Tuning a minibinder against the flagellar secretion chaperone FliS

The target was FliS from a Gammaproteobacteria bacterium: MINPIEAYSTMSEGQDLTPYEAVQVLLDGALEYTSAAIVAQKENNPAGRGEAVDTTLTIIGLLQDSLDRETGGELAQNLNALYDYMTRRLAHVALDKTSGTLEEVQALVVQIRDAWAQIDPAKEPAAL

The starting design was this 63-residue minibinder: MSDFLSYAIEYAISKFALYPKDILENIFKAIRKKGANSPLGKFIYRVLKKKYGITFKEFKKLI

Modelled complex:
């Protein structure tokens, strides 16, 4: 039985979630909370929308701030710009009368998540 | 566009980590700032509980 501090040290060394899995979890979360924000918007629930949007922004910020832009090249720069775009779009969502902006951001999250999932090493066939 | 993202991500992984191993620590830092009972905290706890079977008390010690 490993005590919690030893478990944490092991997790800090990458034993529990790989970087691939951590990104997948964050993208799944971004999708969940953009969906919750859309539901809240359609239900005329500004408080629920605000909480869901804040959580979405936190997740996008994690994805953006954790990018290795020094070694990730053009892809990291493109993803950084895309996350920045999503953040700017969500900054004005409280002024929207429809769910259009939230749906735009959700579609972008879906595209990123789907692209990320396609390169899952555990699922990828040997043939290319 | 998704074809481009898939190809570019696979290339970045093969050369250098696009997301270094410390992304999990950054997640935990964000949870510490927001609180374990925040929506982000509860979401990550749900994932770790499902994957590793930890309790919420153990989760709070990890973050």
């Amino acid at each position: 039985m490993i005590n919690p501090i030893e478990a944490y040290s092991t997790m800090s060394e990458g034993q529990d979630l790989t970087p691939y899995e951590a990104v997948q979890v964050l993208l799944d979360g971004a999708l969940e909370y953009t969906s919750a924000a859309i539901v809240a918007q359609k239900e005329n629930n500004p408080a629920g929308r605000g909480e869901a949007v804040d959580t979405t922004l936190t997740i996008i910020g994690l994805l953006q701030d954790s990018l290795d832009r020094e070694t990730g090249g053009e892809l990291a720069q493109n993803l950084n710009a895309l996350y920045d775009y999503m953040t700017r779009r969500l900054a004005h969502v409280a002024l929207d009368k429809t769910s259009g902006t939230l749906e735009e951001v959700q579609a972008l999250v879906v595209q990123i998540r789907d692209a990320w999932a396609q390169i899952d090493p555990a699922k990828e066939p040997a043939a290319l | 566009m998704s074809d481009f993202l898939s190809y570019a991500i696979e290339y970045a992984i093969s050369k250098f980590a696009l997301y270094p191993k410390d992304i999990l620590e950054n997640i935990f830092k964000a949870i510490r700032k927001k609180g374990a009972n925040s929506p982000l905290g509860k979401f990550i706890y749900r994932v770790l509980k499902k994957k590793y079977g930890i309790t919420f008390k153990e989760f709070k010690k990890l973050i």

Every structure and binding outcome here is a prediction from modeled complexes, and none was measured.

Round 1 changed A to V at position 8, in the binder's first helix. Under this change, the predicted interface became neither stronger nor weaker. A8 had only grazed the target's L75, whereas V8 rested against the target's A115 in a shifted pose. The larger side chain seemed to trade one small hydrophobic contact for another, and the starting design remained the best design so far.

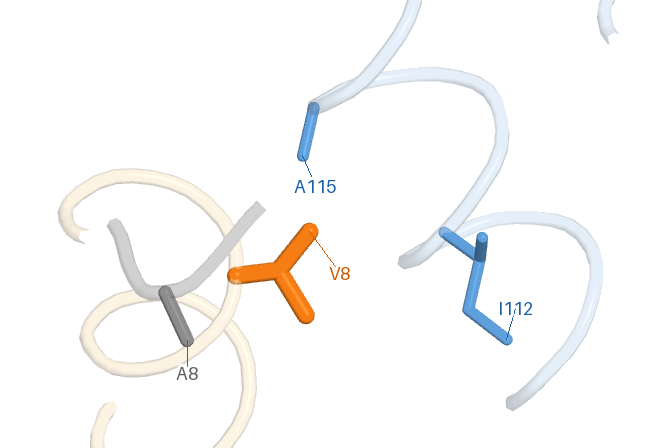
A to V at position 8 near the target's I112 and A115, with the old binder laid onto the new pose, the old side chain gray, the new one orange and the target's residues blue. Throughout, dashed lines are the polar contacts of just the one model drawn; some don't hold up in repeat predictions, and the text doesn't count them.

Round 2 changed R to H at position 46, in the third helix. In a word, the predicted effect was neutral. R46 had formed a salt bridge with the target's E32, while the shorter, mostly uncharged histidine made no steady contact. Elsewhere, the binder's L24 picked up the target's D16. Either the salt bridge contributed little, as is common for exposed ion pairs, or the new contact offset its loss. The change was not kept.

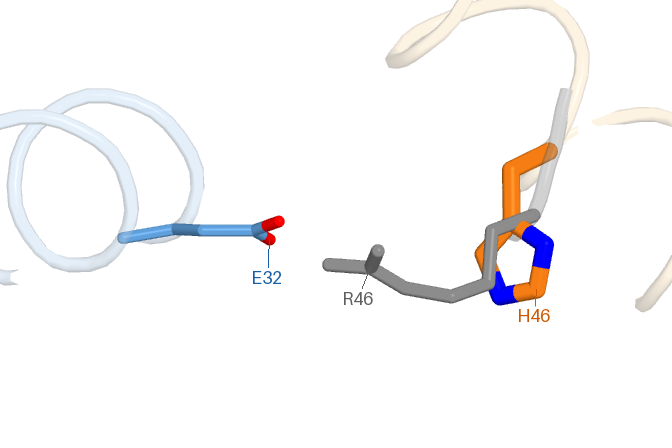
R to H at position 46, with the target's E32.

Round 3 combined A to E at position 8, L to F at position 18 and I to V at position 23. With these changes, predicted engagement with the target was roughly preserved. E8 found no steady partner. In the loop after the first helix, F18 kept the backbone hydrogen bond to the target's D68 and the packing on A76, exchanging L67 for G72. In the second helix, V23 still met the target's P19 and S66 but touched A22 instead of L26. The binder's K34 also lost a hydrogen bond to the target's T58. Positions 18 and 23 stayed hydrophobic, which may explain the tolerance, and the starting design stood.

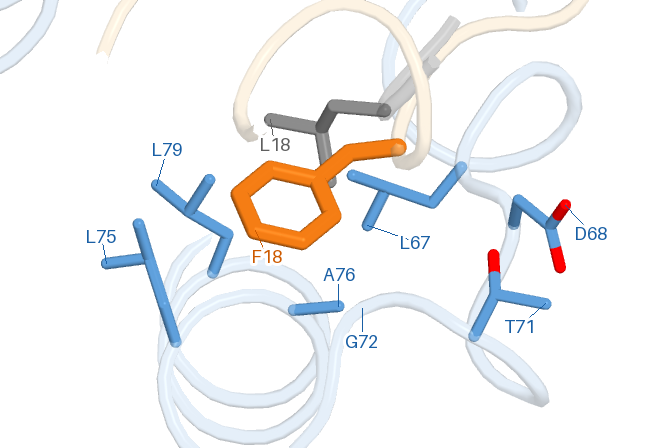
L to F at position 18, among target residues including L67, D68, G72 and A76.

Round 4 changed I to S at position 9, K to E at position 21 and I to K at position 23. With the binder carrying all three, its predicted affinity fell. The variant could not be placed on the target with confidence, so only the old contacts offered clues. I9 had brushed the target's L75, W116 and I119, K21 had leaned on its P19, and I23 had packed against P19, L26 and S66. Putting a charge into that last, largely hydrophobic site was a plausible cost, but no single change could be blamed. All were discarded.

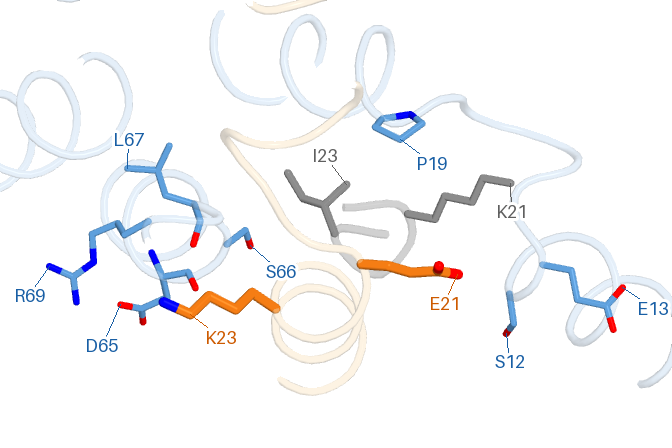
I to K at position 23 and K to E at position 21, laid onto the earlier design's pose near the target's P19, D65, S66 and R69.

Round 5 changed P to I at position 20, in the loop leading into the second helix. In the modeled complex, this variant bound far more favorably than the best design so far. P20 had made only glancing contact with the target's P19, S66 and D68. I20 packed against S66 and D68 and formed a backbone-to-backbone hydrogen bond with S66. Proline lacks an amide hydrogen, so replacing it probably freed the loop to pair with the target's backbone. The binder's M1, L5 and L18 also gained contacts with the target's L82, Q111 and L79, respectively, although its Y19 lost a hydrogen bond to the backbone of L63. This became the best design so far.

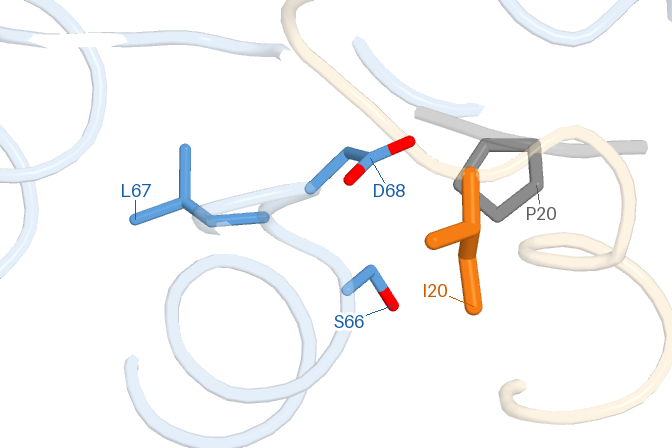
P to I at position 20, beside the target's S66, L67 and D68.

Round 6 changed A to L at position 12, I back to P at position 20 and A to I at position 30. The prediction flagged a large loss of affinity, and no reliable pose emerged. A12 had lacked a steady contact, while A30, in the second helix, had sat against the target's L62, where a bulkier residue may not have fitted. Restoring proline presumably gave up the backbone bond to the target's S66, consistent with the previous round, though the other changes may have added to the damage. The design with I20 was retained.

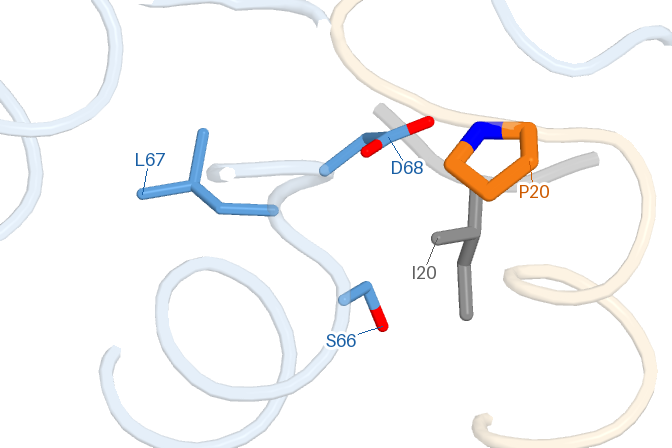
I to P at position 20, beside the target's S66, L67 and D68.

Round 7 changed L to I at position 5, I to W at position 13 and A to Y at position 17. Under these changes, the predicted interface became much weaker. In the first helix, L5 had packed on the target's Q111 and I112, and I13 on its I119. Their replacements merely skimmed L82 and Q118. In the loop, Y17 reached the target's E124 but lacked the backbone hydrogen bond that A17 had made to T71. The pose moved, giving the binder's Y7 and F16 new contacts while pulling its L18 off the target's L67 and L75. The two big aromatic rings may have disturbed the seating of the helix and loop, and none of the changes was kept.

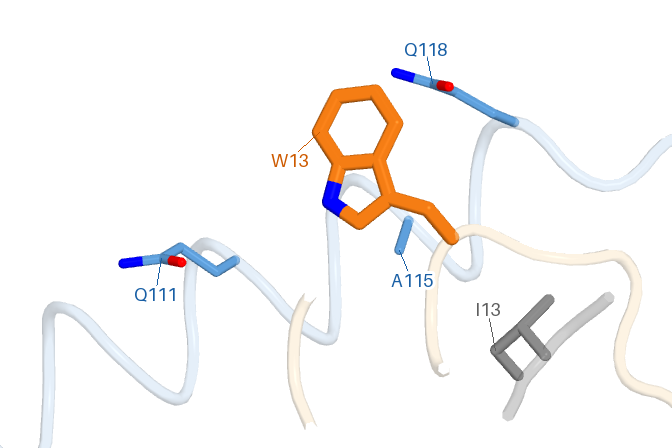
I to W at position 13, with the old binder laid onto the new pose near the target's Q111, A115 and Q118.

Round 8 changed R to Q at position 46, K to L at position 61 and L to V at position 62. Summed up briefly, the prediction was far worse. Q46 lost the salt bridge to the target's E32. In the fourth helix, position 61 had no steady contact before or after, and the shorter V62 no longer reached the target's Y8 and M11, which L62 had covered. Since losing the same salt bridge had been tolerated in round 2, suspicion leaned toward the fourth helix, without singling out either change there. The set was dropped.

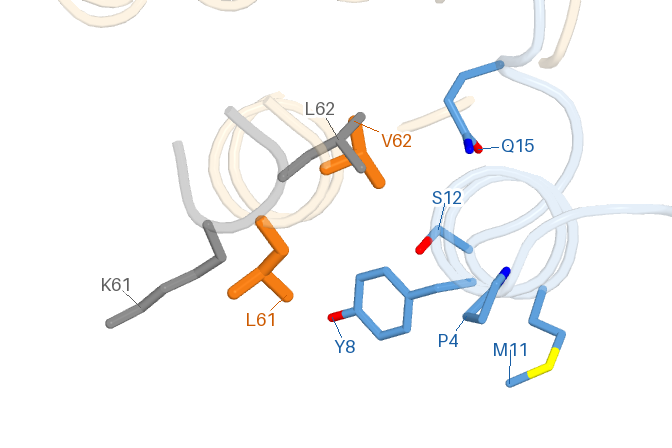
L to V at position 62 and K to L at position 61, near target residues including Y8 and M11.

Round 9 changed I to K at position 9. Once the binder took this on, its predicted engagement with the target was enhanced. I9 had packed on the target's W116 and I119, whereas K9 lay against Q118. A long, flexible side chain with a charged tip may have suited this polar neighbor. However, the binder's L5 also lost the target's I112 and its A8 lost L75, so the contacts did not readily explain the gain. K9 joined I20 in the best design so far.

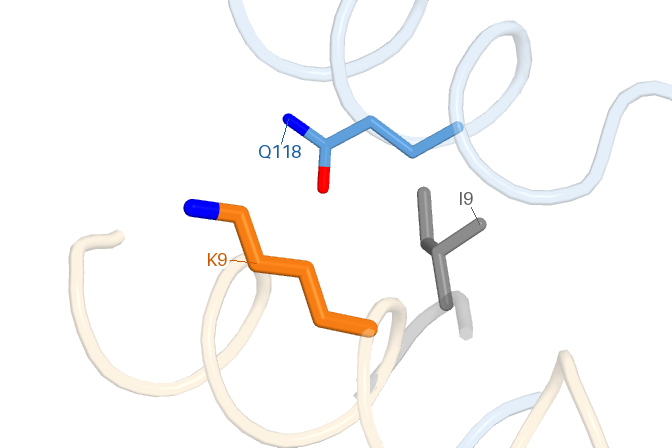
I to K at position 9, with the old binder laid onto the new pose beside the target's Q118.

Round 10 changed M to L at position 1, the binder's N-terminus. With leucine there, predicted affinity fell. M1 had packed against the target's L108, while L1 only brushed L82, L108 and Q111. Both residues are hydrophobic, but the longer, unbranched methionine probably settled onto this patch more easily. M1 stayed.

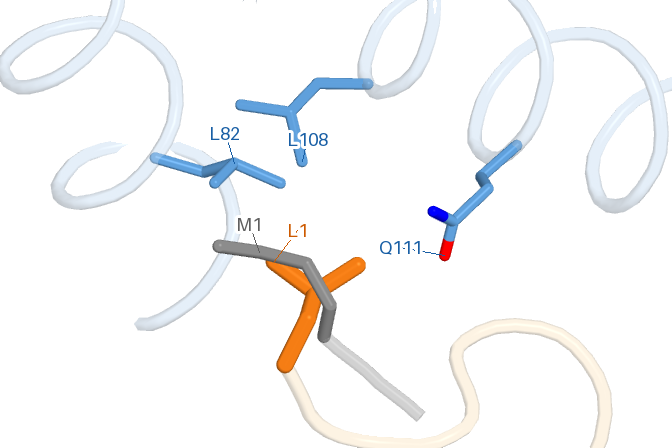
M to L at position 1, near the target's L82, L108 and Q111.

Round 11 changed L to Y at position 24, in the second helix. In the modeled complex, the variant bound less favorably than the best design so far. Y24 kept leucine's contact with the target's L17, hydrogen-bonded to that residue's backbone and also reached the target's I5. The binder's loop rearranged, however. Its A17 lost the bond to the target's T71, and its L18 lost both L67 and the backbone bond to D68. The binder's Y19 took over that bond and gained contacts with the target's G72 and L75. This slip in the loop apparently outweighed the local gains, and L24 was retained.

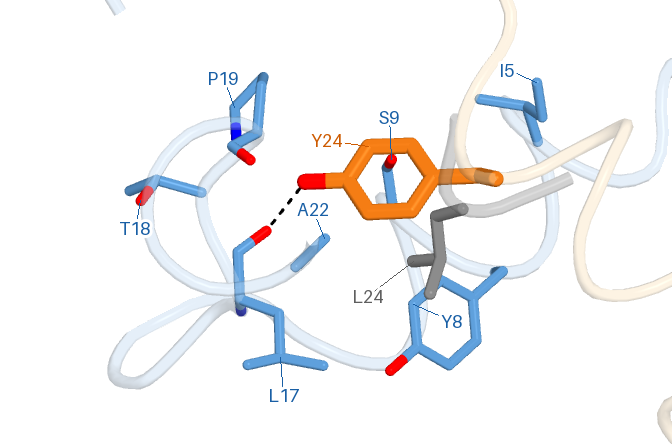
L to Y at position 24, among target residues including I5, L17 and P19.

Round 12 changed A to K at position 17. The prediction pointed to a large drop in affinity, with no trustworthy pose. A17 had hydrogen-bonded to the target's T71 through its backbone, which lysine could in principle also do, so the contacts left the cause open. Together with the tyrosine in round 7, the result suggested that this loop position favored a small residue. The change was rejected.

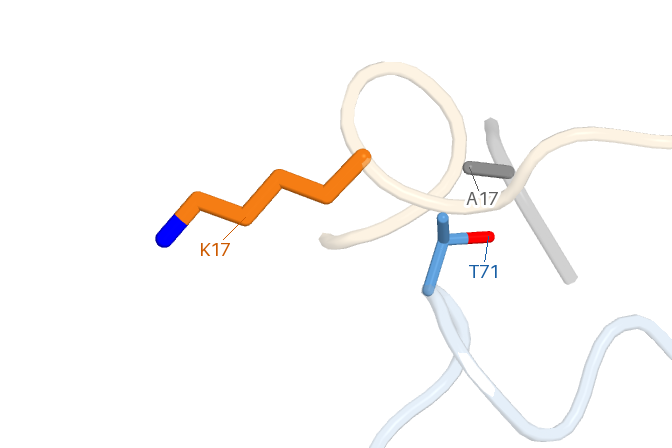
A to K at position 17, laid onto the earlier design's pose beside the target's T71.

Round 13 changed L to A at position 18, Y to I at position 19 and N to D at position 26. Under this set, the predicted interface weakened sharply. L18 had covered the target's L67, L75, A76 and L79, and Y19 had nestled among V23, L63, S66, L67 and W116 while hydrogen-bonding to Y83. A18 managed only a backbone bond to T71. I19 took over the backbone bond to D68 and packed on G72, L75 and W116, but had no hydroxyl for Y83. In the second helix, D26 lost the hydrogen bond that N26 had made to the target's S66, and the binder's I20 also let go of S66. The loop seemed to have slid by one residue as its large anchors shrank, though the blame could not be divided. The changes were discarded.

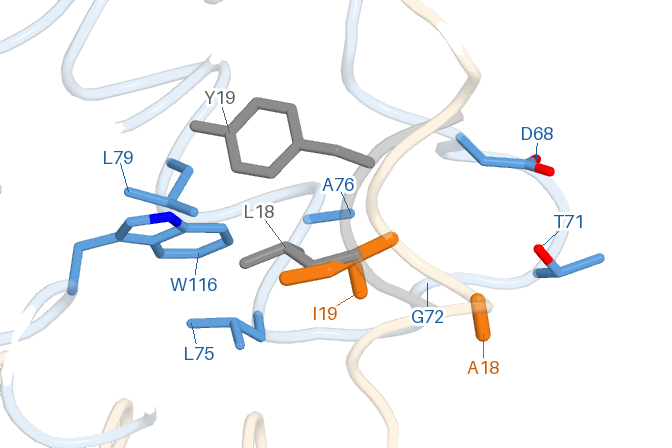
Y to I at position 19 and L to A at position 18, among target residues including D68, T71, L75 and W116.

Round 14 changed L to A at position 5, F to Y at position 43 and Y to R at position 52. In a word, the prediction was better. A5 retained only a light touch on the target's A115. In the third helix, Y43 kept the ring's packing on the target's V25, G29, E32 and Y33, lost D28, and added hydrogen bonds to the backbone of V25 and G29. R52 preserved the hydrogen bond to the target's D16 backbone, added one to that of Q15, packed on G14 and Q15, and formed a salt bridge with E21. Meanwhile, the binder's K51 gave up its own bridge to E21 and its L40 left the target's I59. The added hydrogen bonds were a plausible source of the gain, but no change was tested alone. All three entered the best design so far.

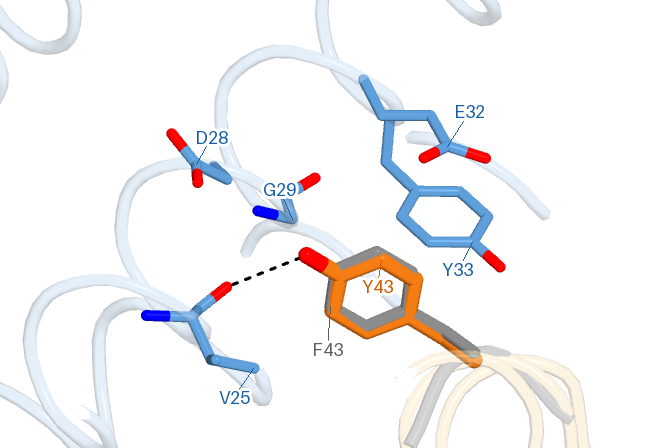
F to Y at position 43, against the target's V25, D28, G29, E32 and Y33.

Round 15 changed I to D at position 23. When the binder took on this change, its predicted engagement was severely impaired. I23 had packed among the target's P19, V23, L26 and S66, and D23 kept only S66. The pose shifted, and despite some new packing elsewhere, the binder's A17 and L18 lost their backbone bonds to the target's T71 and D68. A charged carboxylate is costly to bury among nonpolar groups. That reading fitted the earlier rounds, in which valine was tolerated here and lysine belonged to a weaker variant. I23 stayed.

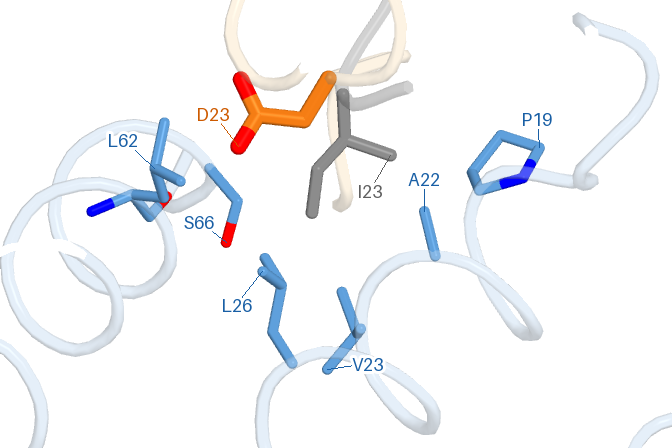
I to D at position 23, among target residues including P19, V23, L26 and S66.

Round 16 changed Y to K at position 19, K to R at position 34 and K to F at position 51. With the binder carrying these, predicted affinity fell steeply. K19 touched only the target's S66 and D68, abandoning tyrosine's hydrophobic pocket and its bond to Y83. R34, in the second helix, kept the salt bridge to the target's D54 and the packing on T58, adding a hydrogen bond to the latter. F51 lost lysine's contact with the target's L17. The pose shifted, and the binder's F4, A12 and A17 each lost a contact. Emptying the tyrosine pocket was the likeliest cause, although it was not isolated, and the changes were dropped.

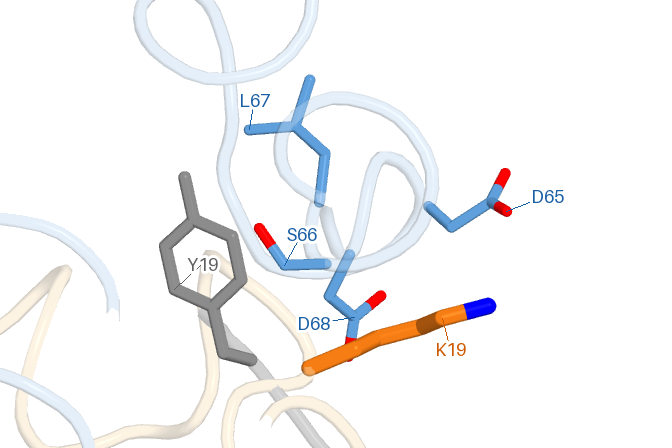
Y to K at position 19, with the old binder laid onto the new pose near the target's D65, S66, L67 and D68.

The best design overall came from round 14. It carried I to K at position 9, P to I at position 20, L to A at position 5, F to Y at position 43 and Y to R at position 52. It was predicted to bind far better than the starting design, with a confidently modeled interface.

Its sequence was: MSDFASYAKEYAISKFALYIKDILENIFKAIRKKGANSPLGKYIYRVLKKKRGITFKEFKKLI

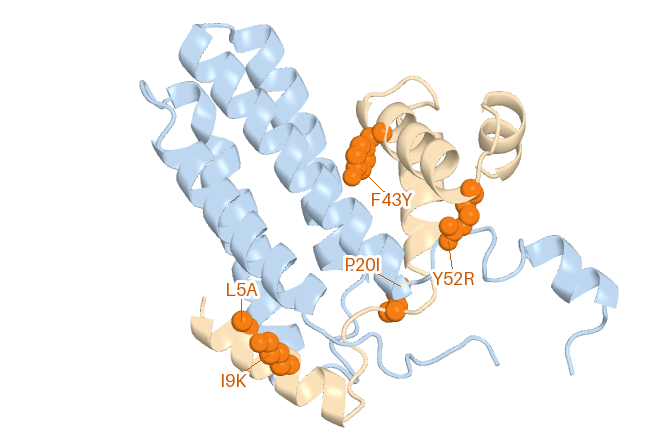
The whole final complex, with the target pale blue, the binder pale orange and the side chains that differ from the start as orange spheres.

Above all, the predictions favored a binder loop at positions 17 to 20 whose backbone bonded to the target's T71, D68 and S66. That meant a small residue at 17, a large hydrophobic one at 18, tyrosine at 19 to fill the pocket beside the target's W116 and Y83, and isoleucine rather than proline at 20. Position 23 needed a hydrophobic side chain for the target's P19, V23 and L26.

Around this core, the models preferred methionine at binder position 1 near the target's L108, lysine at 9 beside Q118, and leucine at 24 against L17. Tyrosine at 43 and arginine at 52, both reaching the target's backbone, were favored as a set with alanine at 5, whereas the salt bridge from position 46 appeared dispensable. The predictions argued against charge at 23, lysine or tyrosine at 17 and, less certainly, trimming the side chains at 18, 19 or 62. They also argued against added bulk that won local contacts while knocking the loop out of register.